The target is a bacterial polynucleotide kinase, or a domain of it: MDGWIGVDLDGTLAHLGGYKGMDFIGSPITVMVNRVKRWLELGIRVKILTARVADDPDGHNKKVIEAYLKQHVGQVLEITCQKDMNMFELWDDRCVQVVKNTGLRVGEERRIHTREAAAR

The starting nanobody, numbered sequentially along its chain, is: QVQLVESGGGSVQAGGSLRLSCAASGVTSSIFFNGWFRQAPGKQREFVAAIIVRYGFKYYADSVKGRFTITRDNAKNTMYLQMDSLKPEDTAVYYCNALVNLPDGSEELYWGQGTQVTVSS

A model of the two together, with the target as the first chain:
């Protein structure tokens, strides 16, 4: 099936310096833009996962983002505020990665492992 | 160093089958993406199929959907392309690649040397 990588816009693909309205998107973050371009060149499906389109009844915010993507990524990507079962990775400056099936942050399992080793 | 070695190419009649292999060696980190690309004489290299190794998601070019199947043996770090119902337009040099996550957080793309597939009408 068609898996995809979700990429947040503000703070991940574009610089976020403070709220300046829905018509403003910060300058591209070069490292992240180049990473997305590489994925697209390899045929990997990428979507912009952003709150900006969560309440966008006339599609204006989506069109602003599409123009930004065409300019800085070189093509229009899918834009959504919802994940689905095919999202296999999320790139977002505001997330905490958890270890699968544990509820622990990445790194917390090291503390548990160290405690078990010491108890032996 | 990471090295990718393709094998399994050859000549077949239209309607026949071939199975390509891409063995990766020297990988000290993780492979994120394994892909098959092909290039016919005088044409640009084009995407054929790929797998996102950790998650198992697969991609196929429209021209090969239903005829080609990508799989991977994770224990052997080897990717396969089963090519069925081959057509003369499938004739090309087939390359594998791998996008490898490095320990410093960067990504590096490696290519194999290619294997020739020739499909006669």
């Amino acid at each position: 099936m068609d898996g995809w990588i979700g990429v947040d816009l503000d703070g991940t693909l574009a610089h976020l310096g403070g709220y300046k309205g829905m018509d403003f998107i910060g300058s591209p973050i070069t490292v992240m833009v180049n990473r997305v371009k590489r994925w697209l060149e390899l045929g990997i499906r990428v979507k912009i996962l952003t709150a900006r389109v969560a309440d966008d009844p006339d599609g204006h915010n989506k069109k602003v983002i599409e123009a930004y993507l065409k300019q800085h990524v070189g093509q229009v990507l899918e834009i959504t505020c919802q994940k689905d079962m095919n999202m296999f990775e999320l790139w977002d400056d505001r997330c905490v990665q958890v270890v699968k099936n544990t509820g622990l942050r990445v790194g917390e399992e090291r503390r548990i492992h160290t405690r078990e080793a010491a108890a032996r | 160093q990471v090295q990718l070695v393709e094998s399994g190419g050859g000549s077949v009649q239209a309607g026949g089958s071939l199975r390509l292999s891409c063995a990766a060696s020297g990988v000290t980190s993780s492979i994120f993406f394994n892909g098959w690309f092909r290039q016919a004489p005088g044409k640009q290299r084009e995407f054929v199929a790929a797998i996102i190794v950790r998650y198992g998601f697969k991609y196929y070019a429209d021209s090969v959907k239903g005829r080609f199947t990508i799989t991977r043996d994770n224990a052997k770090n080897t990717m396969y392309l089963q090519m069925d119902s081959l057509k003369p337009e499938d004739t090309a040099v087939y390359y594998c690649n791998a996008l490898v996550n490095l320990p410093d957080g960067s990504e590096e793309l490696y290519w194999g040397q290619g294997t020739q597939v020739t499909v006669s009408s």

All structures and binding changes here are predicted by a computational model, not measured.

The first design makes the substitution E107F in the binder's CDR3, where Glu107 only grazes Arg35, Arg38 and Trp39 on a target helix. E107F renders the binder less potent in the prediction, so the starting sequence remains the incumbent, the best design so far. Phe107 packs against the target's Trp91 instead. A large nonpolar ring may be a poor match for this arginine-rich surface.

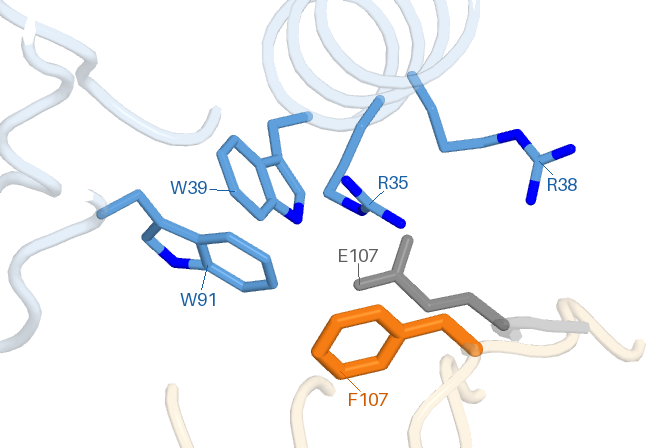
E107F near target Arg35, Arg38, Trp39 and Trp91, with the old side chain gray, the new one orange and target residues blue. Each close-up shows one of several predicted models, with close polar atoms joined by dashes; the description keeps to bonds found in a majority of the models.

Next come Y55Q and Y59F in CDR2. Tyr55 rests on the target's Phe88, while Tyr59 touches Ile44 and hydrogen-bonds to the backbone of Gly3. With the incumbent as the baseline, the pair lowers predicted affinity and is dropped. Gln55 hardly reaches the target, and Phe59 meets Met1, Gly3 and Phe88 without the hydrogen bond. Binder Glu107 gains a salt bridge to Arg35, but binder Phe32 leaves Ile5 and Phe88. Losing either the ring at 55 or the hydroxyl at 59 could be responsible.

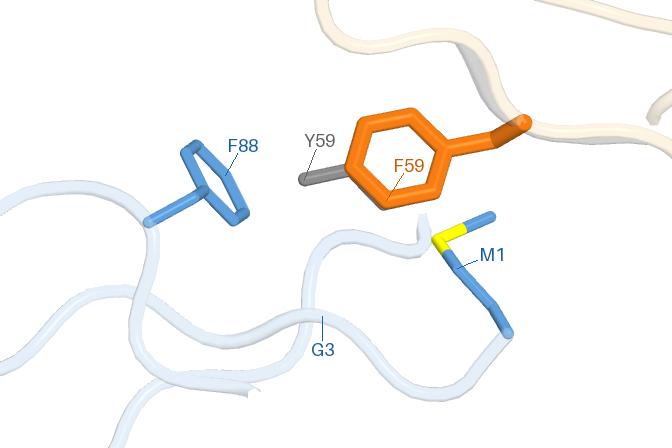
Y59F with target Met1, Gly3 and Phe88, the old binder superimposed on the new pose.

F33R in CDR1 is paired with L99F in CDR3. Phe33 lies against the target's Leu42 and Ile44, and Leu99 against Arg38 and Leu42. In terms of predicted binding, these substitutions make the binder far inferior to the incumbent, which stays. The model finds no reliable docked arrangement. A charge on a hydrophobic patch and extra bulk beside Leu42 are both plausible causes.

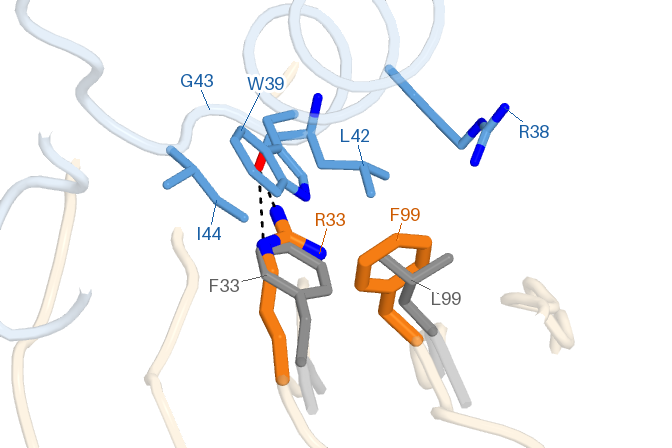
F33R and L99F with target Arg38, Trp39, Leu42, Gly43 and Ile44.

E107Q returns to the glutamate at the edge of the target helix. Introduced into the binder, it gives an improved predicted affinity, and this design becomes the incumbent. Gln107 hydrogen-bonds to the target's Trp39. A neutral amide, able both to donate and to accept hydrogen bonds, seems to suit this spot better than a carboxylate or a phenyl ring.

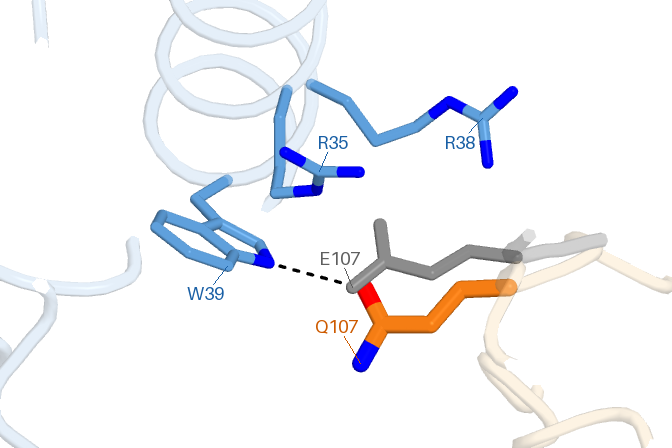
E107Q beside target Arg35, Arg38 and Trp39.

With Gln107 carried forward, Y55K and L99F replace the tyrosine on the target's Phe88 and the leucine on its Leu42. The predicted binding call is greatly weakened relative to the incumbent, and both are discarded. Again no trustworthy pose emerges. Both designs containing L99F fare this way, which suggests little room at 99, although the accompanying substitution could be to blame each time.

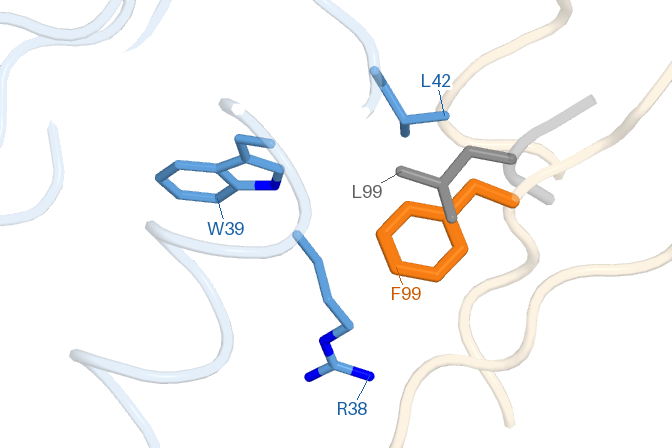
L99F with target Arg38, Trp39 and Leu42.

S30G and F33H both fall in CDR1. Ser30 has no lasting contact with the target, whereas Phe33 covers Leu42 and Ile44. The model marks the pair as affinity-enhancing, making this the new incumbent. Gly30 stays clear of the target and His33 keeps both partners. Elsewhere in the binder, framework Phe47 now reaches Leu42 and Gly43, and Tyr59 picks up Ile44. A smaller ring may let the surfaces settle closer, though a more flexible loop could also contribute.

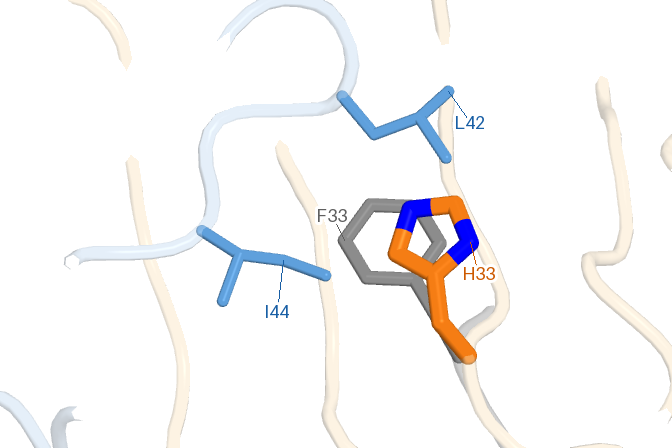
F33H against target Leu42 and Ile44.

The following design combines G30R, H33L and D104T. Of the old residues, only His33 steadily touches the target, at Leu42 and Ile44. Together the substitutions render the binder more potent in the prediction, and all three pass into the incumbent. Leu33 keeps the same partners, while Arg30 and CDR3's Thr104 make no steady contact. Leucine plausibly matches those aliphatic side chains better than polar histidine does, but this design cannot apportion the credit.

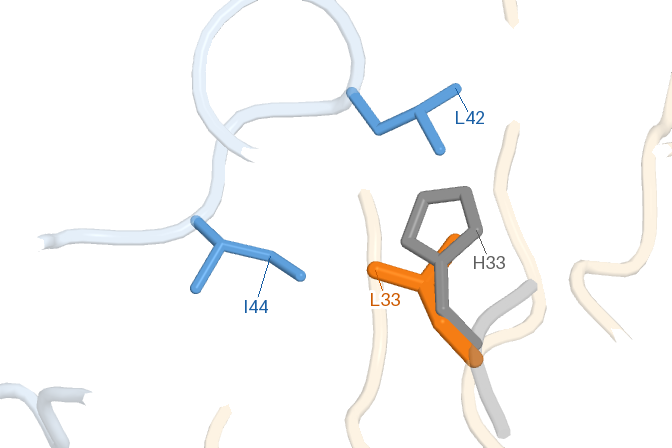
H33L against target Leu42 and Ile44.

L33Y alters that same contact with Leu42 and Ile44, alongside S106L at a CDR3 serine that stays off the target. The pair keeps predicted affinity at about the incumbent's baseline and is not adopted. Tyr33 retains the packing and adds a hydrogen bond to the backbone of Leu42, while Leu106 finds no partner. Binder Phe32 loses Ile5, which may cancel any gain.

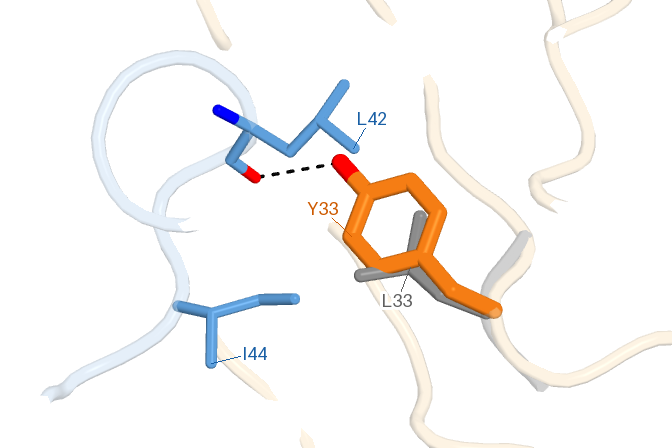
L33Y beside target Leu42 and Ile44.

L109F enlarges a CDR3 leucine that leans on the target's Leu42. In terms of binding, it is expected to make the design far inferior to the incumbent, so Leu109 stays. Phe109 touches Arg38 as well as Leu42, but binder Phe32 loses Ile5 and Glu89. The ring may shift the whole nanobody, buying a local contact at the expense of CDR1.

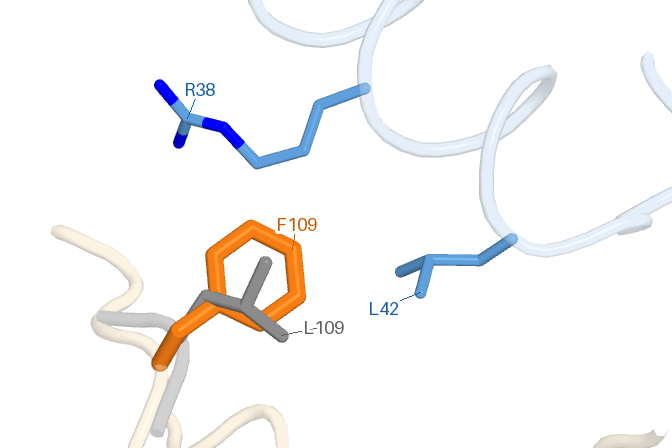
L109F with target Arg38 and Leu42.

F32Y adds a hydroxyl to the CDR1 ring that sits among the target's Ile5, Phe88 and Glu89. Introduced into the binder, it gives a predicted affinity that is roughly conserved, and the incumbent stands. Tyr32 hydrogen-bonds to Glu89 and still packs against it, but gives up Ile5 and Phe88. The polar gain and the hydrophobic loss appear to balance.

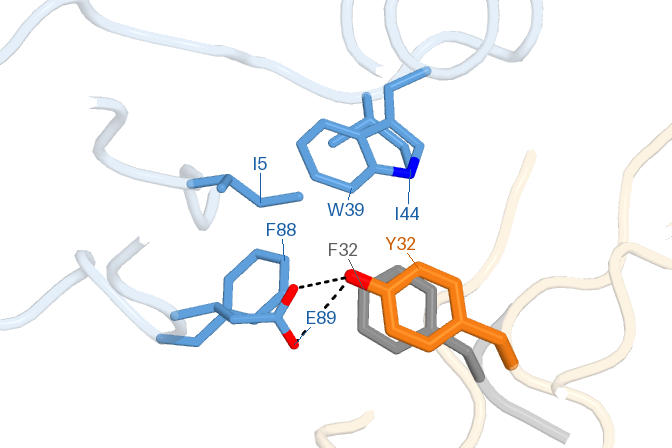
F32Y among target Ile5, Trp39, Ile44, Phe88 and Glu89.

Y55W, F57L and Y59F change CDR2 together. In the incumbent, Tyr55 touches the target's Phe88, and Phe57 spans Asp2, Gly3, Asn86 and Phe88. Tyr59 contacts Asp2, Gly43 and Ile44 and bonds to the Gly3 backbone. The computed call is much weaker binding, and none is kept. Trp55 holds Phe88, Leu57 retains only Phe88, and Phe59 meets Gly3 and Phe88 with no hydrogen bond. Binder Phe32 also slips off Ile5 and Phe88. A looser hold on the target's N-terminal loop is a likely cause.

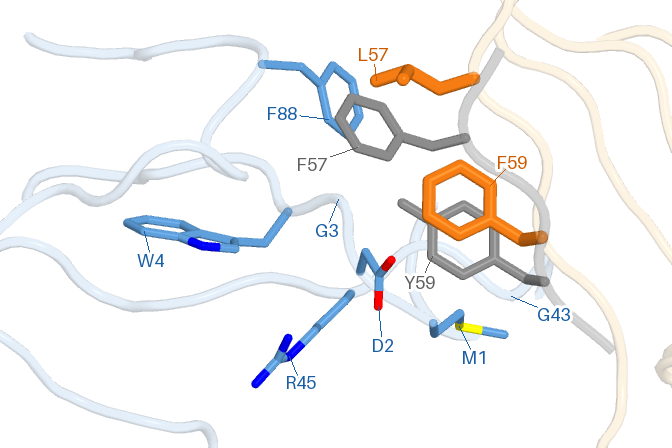
Y59F and F57L with target Met1, Asp2, Gly3, Trp4, Gly43, Arg45 and Phe88.

L33F restores the original phenylalanine where Leu33 meets the target's Leu42 and Ile44. Its predicted effect is strongly affinity-reducing, so leucine remains. Phe33 touches the same residues, and the contacts do not explain the drop. This single substitution does show that the model prefers leucine to phenylalanine in this background, though size alone is an unlikely reason, since the Tyr33 design holds level.

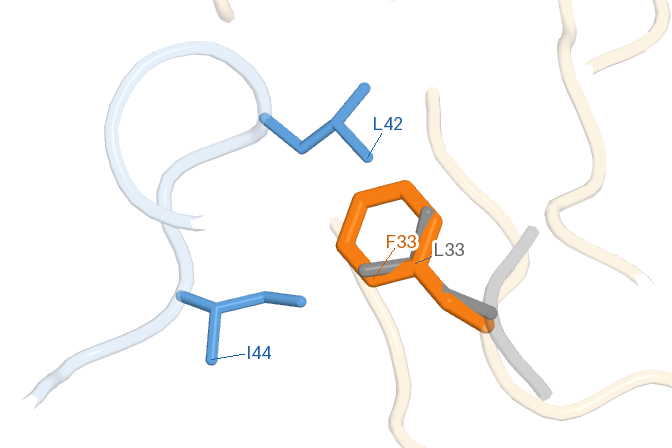
L33F against target Leu42 and Ile44.

F32A and Y55V remove two binder rings, one among the target's Ile5, Phe88 and Glu89, the other on Phe88. They render the binder far less potent in the prediction and are set aside. Ala32 loses steady contact, Val55 still reaches Phe88, and binder Arg54 gains a hydrogen bond to the Phe88 backbone. That bond apparently cannot replace the lost aromatic surface.

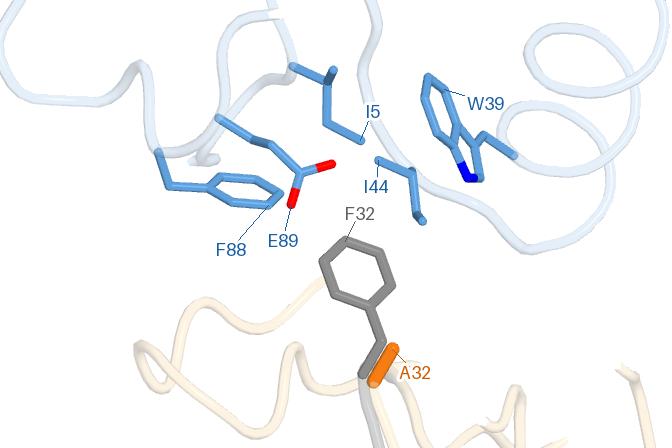
F32A among target Ile5, Trp39, Ile44, Phe88 and Glu89.

A50L, I52F and F57Y each enlarge a CDR2 residue. Ala50 just brushes the target's Leu42, Ile52 contacts Ile44 and Phe88, and Phe57 covers Asp2, Gly3, Asn86 and Phe88. Against the incumbent's baseline, the set lowers predicted affinity and is not retained. Leu50 reaches Ile44, Phe52 adds Ile5, and Tyr57 bonds to the Gly3 backbone but loses Asp2 and Asn86. Binder Phe32 moves from Ile5 and Phe88 to Trp39 and Trp91, and Leu33 loses Ile44. The added bulk seems to displace CDR1.

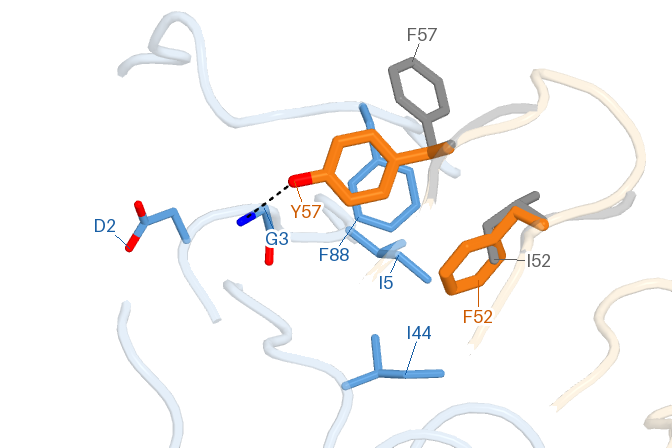
F57Y and I52F with target Asp2, Gly3, Ile5, Ile44 and Phe88, the old binder superimposed on the new pose.

F32Y reappears with I52A and Y59W. Phe32 contacts the target's Ile5, Phe88 and Glu89, Ile52 bridges Ile44 and Phe88, and Tyr59 lies on Asp2, Gly43 and Ile44 while bonding to Gly3. For predicted binding, the combination is far inferior to the incumbent. Tyr32 and Tyr55 both hydrogen-bond to Glu89, Trp59 keeps the Gly3 bond, and Ala52 loses Ile44. Since F32Y alone is about neutral, a gap at 52 or bulk at 59 is the likelier cause.

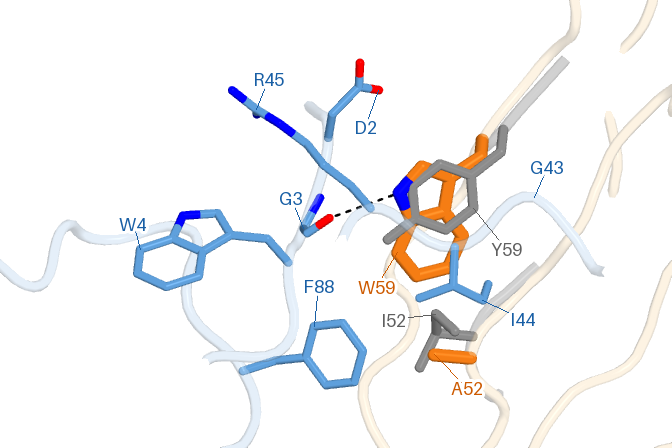
Y59W and I52A with target Asp2, Gly3, Trp4, Gly43, Ile44, Arg45 and Phe88.

The best design overall carries S30R, F33L, D104T and E107Q. It has a confidently modelled interface and is predicted to bind far better than the start: QVQLVESGGGSVQAGGSLRLSCAASGVTSRIFLNGWFRQAPGKQREFVAAIIVRYGFKYYADSVKGRFTITRDNAKNTMYLQMDSLKPEDTAVYYCNALVNLPTGSQELYWGQGTQVTVSS

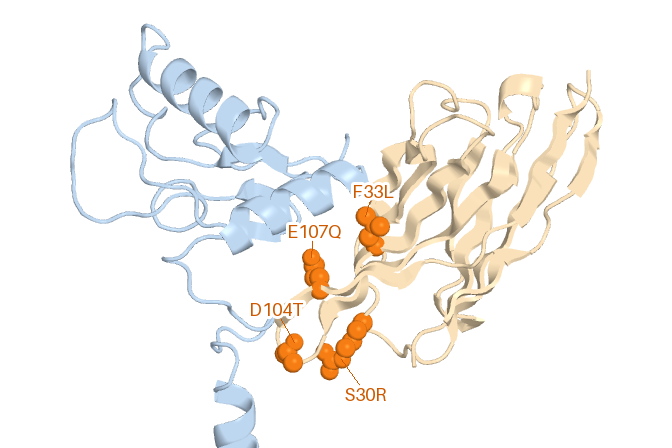
The final complex, with the target pale blue, the binder pale orange and side chains that differ from the start as orange spheres.

The predictions favor close hydrophobic packing around the target's Leu42, Ile44 and Phe88. Binder Leu33, Phe37, Phe47, Leu99 and Leu109 surround Leu42, and Ile52 links Ile44 to Phe88. Leucine is preferred to phenylalanine at 33 and 109, and possibly at 99. Around Phe88, the model favors keeping the rings of Phe32, Tyr55 and Phe57, with tyrosine tolerated at 32, though the evidence for 55 and 57 comes only from combined substitutions.

At the margins, the predictions favor polar side chains with a specific partner: binder Tyr59 for the target's Gly3 backbone, and Gln107 for Trp39, with its own backbone bonding to Arg38. Binder Arg30 and Thr104 make no steady contact, and their individual value is unknown. The predictions argue against stripping the aromatic cluster, against bulk that pushes Phe32 from its site and, less certainly, against positive charges at 33 or 55.